Client: How does a nanobody grip a mostly helical site where greasy and aromatic side chains lie among charged ones? The target is the addiction module toxin RelE from Candidatus Roizmanbacteria.

Target sequence: MYSIYLYKSRTDRPIIEKFIDSMDKDMQVRVRNAMRLLQTYGLVLLHNDFVRKIHQHPDIYELRLKGSIHIRLLFFLYNHSSFVIVHGYIKKSQKLPRRDIDIALKRVREFE

Starting nanobody: EVQLVESGGGLVQTGGSLRLSCTASGSSISDLVLGWYRQVPGTQYELVAGILNSDTTNYEDSVKGRFTISRDNAKNTLYLQMNSLKPEDTGMYYCAGFRLDNADGSWGQGTQVTVSS

Backbone model:
Amino acid sequence: MYSIYLYKSRTDRPIIEKFIDSMDKDMQVRVRNAMRLLQTYGLVLLHNDFVRKIHQHPDIYELRLKGSIHIRLLFFLYNHSSFVIVHGYIKKSQKLPRRDIDIALKRVREFE
Amino acid sequence: EVQLVESGGGLVQTGGSLRLSCTASGSSISDLVLGWYRQVPGTQYELVAGILNSDTTNYEDSVKGRFTISRDNAKNTLYLQMNSLKPEDTGMYYCAGFRLDNADGSWGQGTQVTVSS
């Protein structure tokens, strides 16, 4: 079973917690369920539409939640046992999320 | 909206067997990620066994080789076959089901398993 951590900025701002807290209660419950599934099954979930690999070297993954709004959480595996969620955004189009990937990349590299 | 009801718990001696059932109503289990979770007093819930909608299974290390998760989509039922039971398997066992597309989830009310010496 994996540990789940939420990224905080260098000034200790709880960026991911604030993103989650901005949602209604139903979506907050679903996000927490999704994190439980990630904690439980890890990258076995890559065989489903629920988790996708969106970047290599470093590896960055996307947790995907459909609903009235489409939520994306970007995360990476740290130290073989911990998933760190580094970015969250609302998917508004089918375009590649390059800005969001770049944000996640910068944050992942802080752990190097 | 799926509702989950567990059954099959009870008192059993060490080395015994039990089969837990979880019957769903309100919608089909075929598209759910399903699992059995347990809580011993004073602890958090831990996964016992899970089954993905692809039928890929995952087991907690202490139950591997003793417990088998399975499902019967036609009966809308999830099972946990528990063999070679030990006192440390004692706890409240919960069935849970989650949709992967939106992570909507439901939990049963639980069924007690007590393994005596």

Consultant: It has to cover the greasy patches without stranding charges. The structures here are computer models, and the binding effects are predicted from them, not measured. Numbering is sequential along each chain, not by an antibody scheme. Every substitution is in the binder, and each mutant is compared with the baseline, the best design so far.

Client: Take valine in place of Leu34, a CDR1 residue that grazes the target's Tyr41. Keep it or drop it?

Consultant: Either way; predicted binding hardly shifts, so leucine stays. Valine grazes Tyr41 too, suggesting that this side chain contributes little.

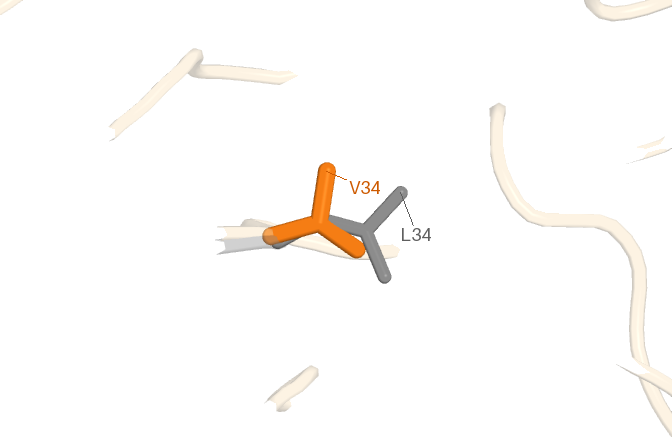
Valine in place of Leu34, with no target residue near enough to draw; close-ups show old side chains gray, new ones orange and target residues blue. Throughout, dashed lines are the polar contacts of just the one model drawn; a bond that most other predictions lack is treated as absent in the text.

Client: Gly105 in CDR3 just brushes the target's Asn33. True or false: arginine in its place would outperform the baseline.

Consultant: False; it is predicted to do far worse, with no reliable docking arrangement. A long, positive side chain may be hard to accommodate near the target's Arg36.

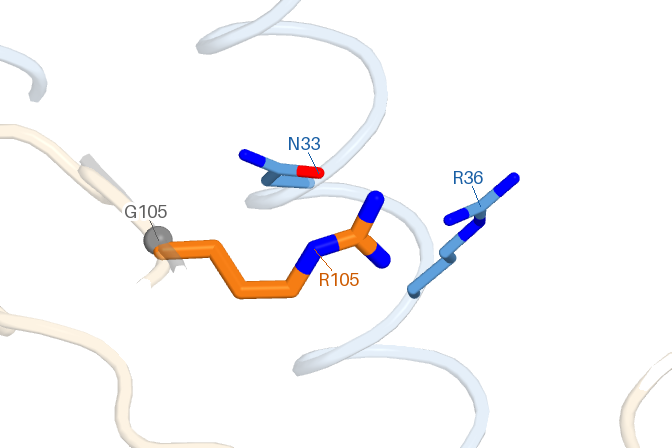
Arginine in place of Gly105, with the target's Asn33 and Arg36.

Client: How would you categorise alanine in place of Gly50, a CDR2 residue in slight contact with the target's Tyr41?

Consultant: Strongly affinity-reducing, by prediction. No dependable complex emerges. Since only a methyl group is added, I suspect there is no room for a side chain.

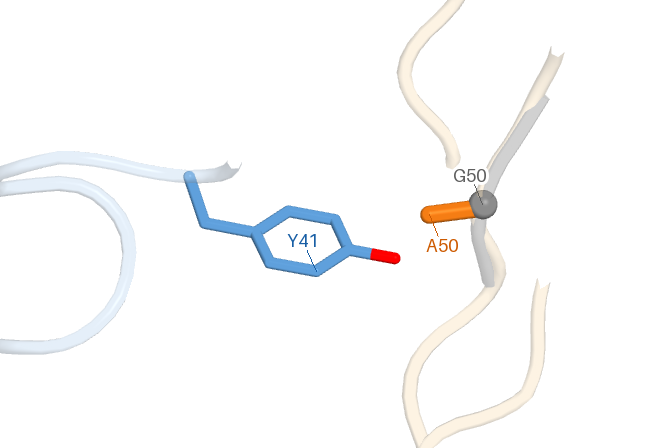
Alanine in place of Gly50, overlaid on the baseline pose, with the target's Tyr41.

Client: Next, aspartate in place of Asn58 in CDR2, with serine in place of Asp101 in CDR3. Asn58 lies against the target's Tyr41 and hydrogen-bonds to its Thr40 backbone; Asp101 bonds backbone to backbone with its Lys66. Keep or drop?

Consultant: Drop them; predicted binding suffers. Ser101 retains the backbone bond, but Asp58 only skims Thr40 and Tyr41. New hydrogen bonds elsewhere, and a salt bridge from binder Asp104 to target Arg30, don't compensate. Looser packing at 58 may be responsible, though either substitution could be.

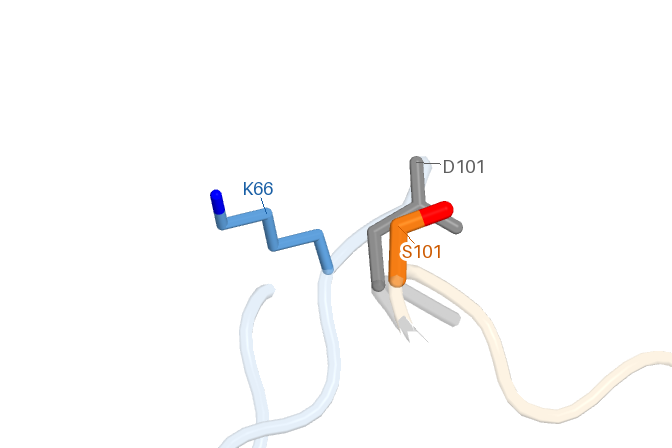
Serine in place of Asp101, with the target's Lys66.

Client: Consider valine in place of Gly50, beside the target's Tyr41, plus serine in place of Ala103. That CDR3 alanine nestles against the target's Arg30, Asn33 and Ala34, its backbone bonding to Asn33. Would this beat the baseline?

Consultant: No, it is expected to fall far short, and its placement is uncertain. Valine could suffice to explain that, given alanine's result at 50, so serine's effect is unknown.

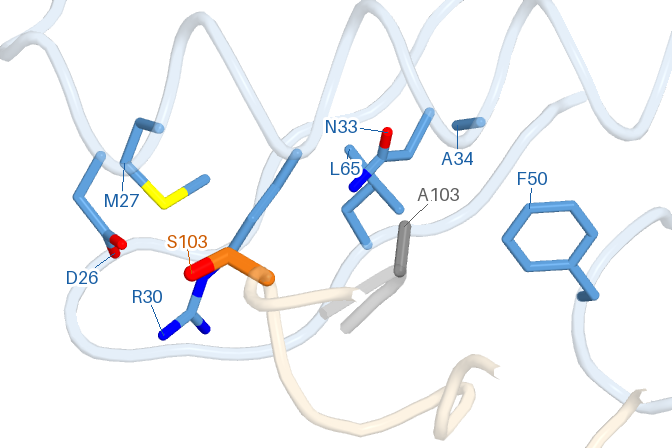
Serine in place of Ala103, overlaid on the baseline pose, with target residues including Arg30, Asn33, Ala34 and Phe50.

Client: Categorise threonine in place of Asn102, in CDR3, which lightly touches the target's Arg30, Leu65 and Lys66.

Consultant: Affinity-enhancing in the model, and it becomes the baseline. Threonine makes the same light contacts, but neighbouring Ala103 now reaches the target's Phe50. The branched side chain may settle the loop into a better shape.

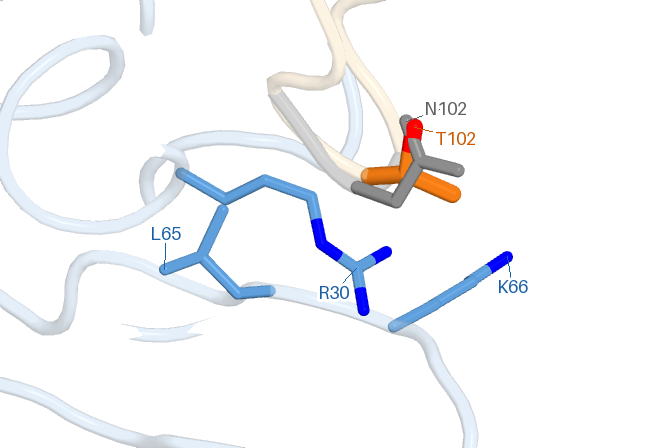
Threonine in place of Asn102, with the target's Arg30, Leu65 and Lys66.

Client: Would you keep lysine in place of Asp101, whose backbone pairs with the target's Lys66?

Consultant: Drop it; computed binding weakens. The backbone bond survives and binder Leu100 picks up target Asn48, but Ala103 loses the target's Phe50. Even where the backbone makes the contact, the side chain seems to matter, perhaps through its charge near Lys66.

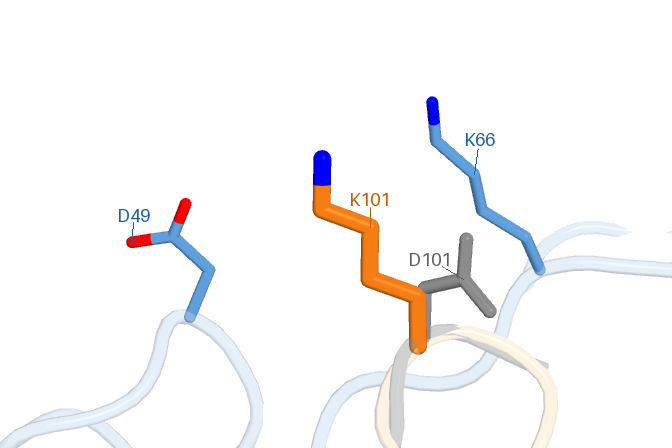
Lysine in place of Asp101, with the target's Asp49 and Lys66.

Client: Leu52 in CDR2 rests on the target's Tyr41, while Thr102 brushes its Arg30, Leu65 and Lys66. True or false: isoleucine in place of Leu52, with asparagine in place of Thr102, would outperform the baseline.

Consultant: False; the prediction is that it underperforms. Both positions keep their contacts, and small gains elsewhere don't rescue it. Undoing the helpful threonine could explain the loss without implicating isoleucine.

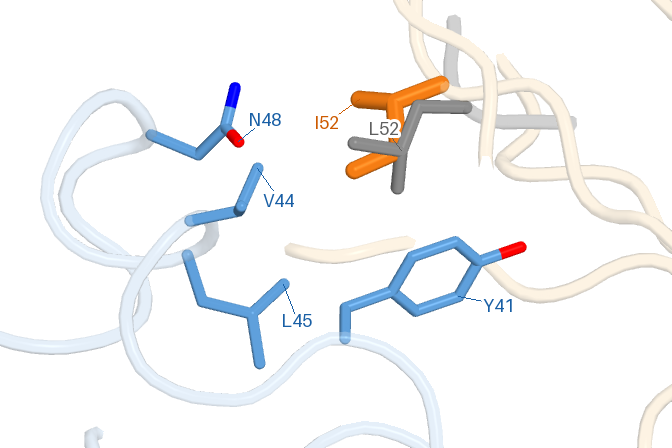
Isoleucine in place of Leu52, with the target's Tyr41, Val44, Leu45 and Asn48.

Client: What category fits histidine in place of Val33 with asparagine in place of Leu52? Both old residues press on the target's Tyr41, and Val33, in CDR1, also meets its Leu37.

Consultant: Sharply affinity-reducing, as modelled, with no trustworthy pose. Two more polar side chains probably cover this greasy patch poorly, though their effects can't be separated.

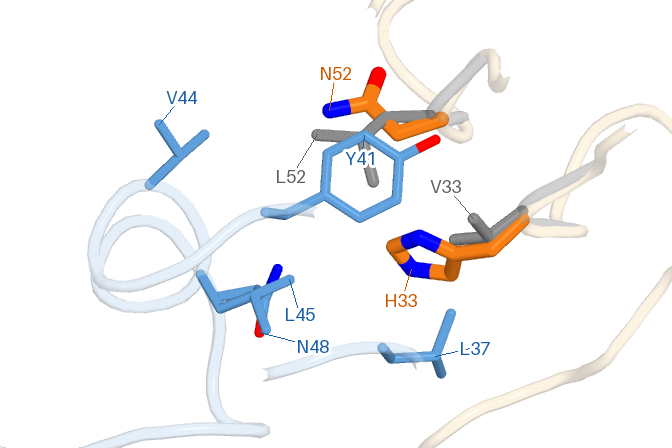
Histidine in place of Val33 and asparagine in place of Leu52, overlaid on the baseline pose, with target residues including Leu37 and Tyr41.

Client: Keep or drop leucine in place of Ala103? The alanine now sits against the target's Arg30, Ala34 and Phe50, still bonded to its Asn33.

Consultant: Drop it; predicted binding suffers badly, and the binder finds no convincing position. The recess that holds a methyl group is probably too small for leucine.

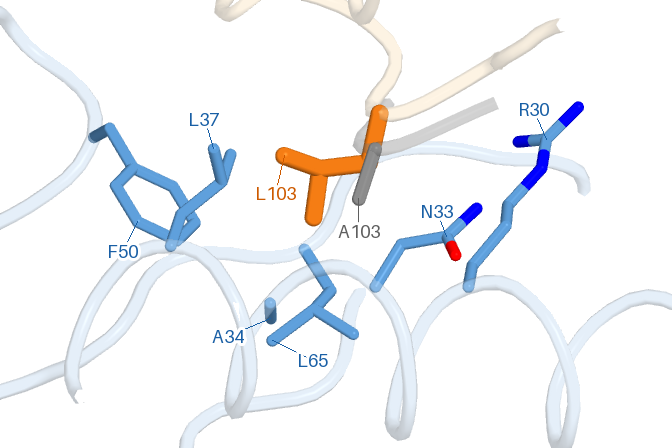
Leucine in place of Ala103, with target residues including Arg30, Asn33, Ala34 and Phe50.

Client: True or false: arginine in place of Leu52, which lies on the target's Tyr41, would outperform the baseline.

Consultant: False, by a wide predicted margin, and the docking is unreliable. Arginine can stack on tyrosine, but here it would likely bury a charge near the target's Val44 and Leu45.

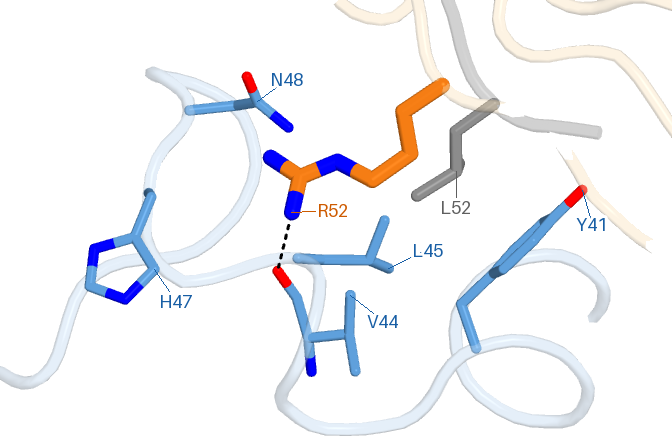
Arginine in place of Leu52, with target residues including Tyr41, Val44 and Leu45.

Client: Categorise arginine in place of Asn58 together with alanine in place of Gly105. Asn58 starts out bonded to the target's Thr40 backbone and against its Tyr41; Gly105 grazes its Asn33.

Consultant: Predicted to be affinity-enhancing, so both join Thr102 in the baseline. Arg58 gives up the hydrogen bond but lies along Thr40 and Tyr41, while Ala105 still only grazes Asn33. Binder Ala103 loses target Phe50, and binder Trp107 loses target Arg36, so neither contact looks essential. Arginine's long chain may pack better, or alanine may stiffen CDR3; neither can be credited alone.

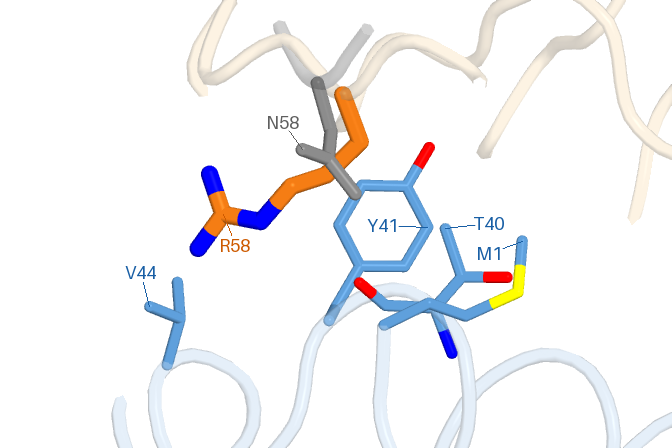
Arginine in place of Asn58, with the target's Met1, Thr40, Tyr41 and Val44.

Client: Would you keep methionine in place of Ile51, in CDR2, whose backbone hydrogen-bonds to the target's Tyr41?

Consultant: Either way; expected binding is about level, and isoleucine stays. Framework Leu47 loses the target's Thr40, but the backbone bond persists, which probably explains the tolerance.

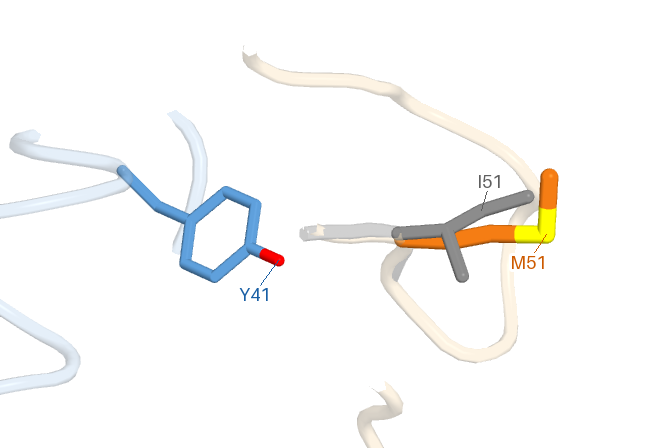
Methionine in place of Ile51, with the target's Tyr41.

Client: Leu100 in CDR3 leans on the target's Asn48 and Phe50. Would tryptophan in its place outperform the baseline?

Consultant: No, it is predicted to do much worse. Tryptophan keeps Asn48 but loses Phe50. CDR2 gains contacts with the target's Asn48 and Val44, while binder Leu47 leaves target Met1, suggesting that the bulky ring shifts the whole fit.

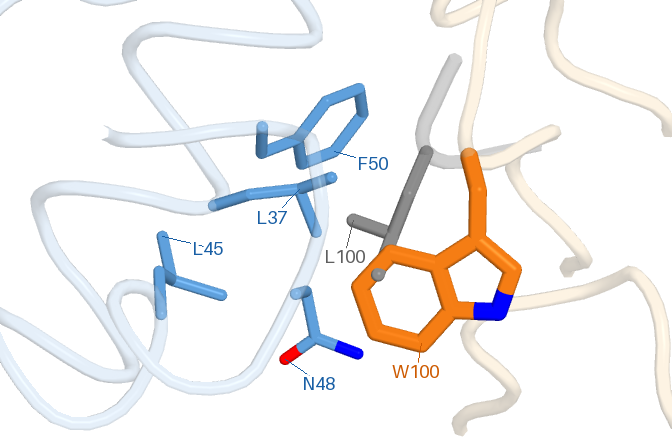
Tryptophan in place of Leu100, with the target's Leu37, Leu45, Asn48 and Phe50.

Client: Categorise asparagine in place of Gly50 with tryptophan in place of Asp101. The glycine skims the target's Tyr41; the aspartate's backbone bonds to its Lys66.

Consultant: Heavily affinity-reducing in the prediction, with no credible complex. Crowding at 50 again seems likely, leaving tryptophan's share unclear.

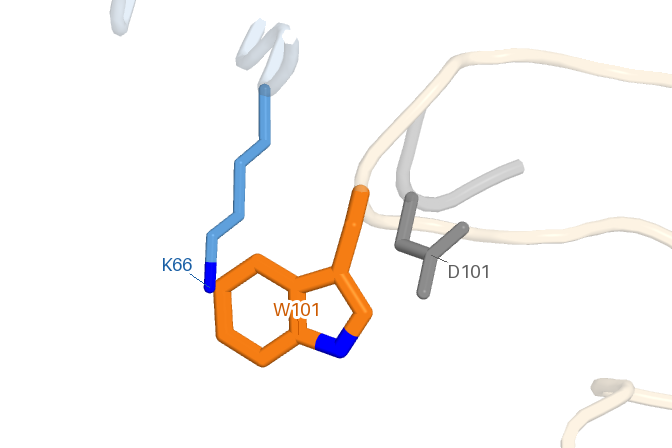
Tryptophan in place of Asp101, with the target's Lys66.

Client: Keep or drop phenylalanine in place of Leu100 with threonine in place of Asp104? Leu100 touches the target's Asn48 and Phe50, and Asp104, also in CDR3, sits near the like charge of its Asp26.

Consultant: Drop them; modelled binding suffers greatly. Phe100 keeps both contacts, and Thr104 removes the like charge and rests on the target's Arg30, so the contacts don't explain the loss. As with tryptophan, a ring at 100 may fit poorly, but threonine could also be responsible.

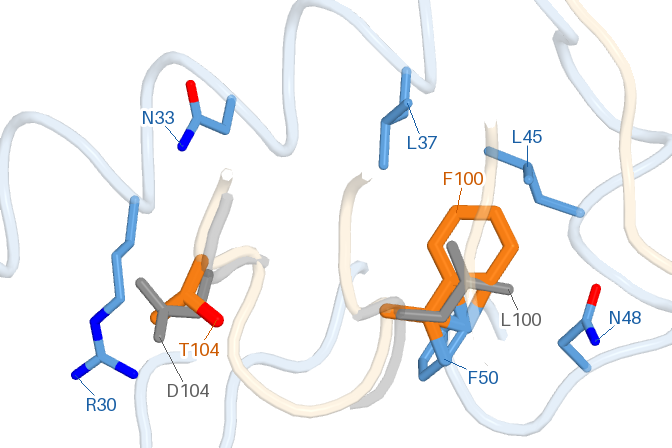
Phenylalanine in place of Leu100 and threonine in place of Asp104, with target residues including Arg30, Asn48 and Phe50.

Client: Which design comes out best overall?

Consultant: The one carrying Arg58, Thr102 and Ala105. Its interface is confidently modelled, and it is predicted to bind far better than the start.

Final sequence: EVQLVESGGGLVQTGGSLRLSCTASGSSISDLVLGWYRQVPGTQYELVAGILNSDTTRYEDSVKGRFTISRDNAKNTLYLQMNSLKPEDTGMYYCAGFRLDTADASWGQGTQVTVSS

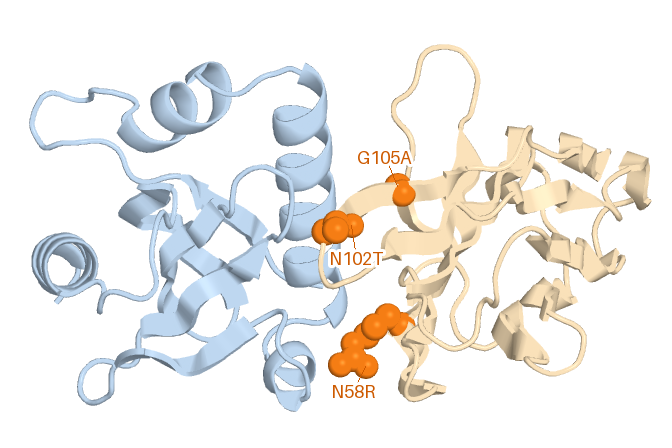
The final complex, with the target pale blue, the binder pale orange and side chains that differ from the start as orange spheres.

Client: So what does this target want from a binder?

Consultant: The predictions favor nonpolar cover for the target's Leu37 and Tyr41, supplied by binder Val33, Leu52 and Phe98, with glycine at 50 and Arg58 lying along target Thr40 and Tyr41. In CDR3 they favor leucine at 100 against target Asn48 and Phe50, aspartate at 101, threonine at 102, and small residues at 103 and 105. Backbone hydrogen bonds from binder positions 51, 101 and 103 reach the target's Tyr41, Lys66 and Asn33, respectively.

They argue against any side chain at 50, arginine at 52 or 105, lysine at 101, leucine at 103 and tryptophan at 100. Polar residues at 33 and 52, and phenylalanine at 100, are also suspect, though they appear only in paired substitutions.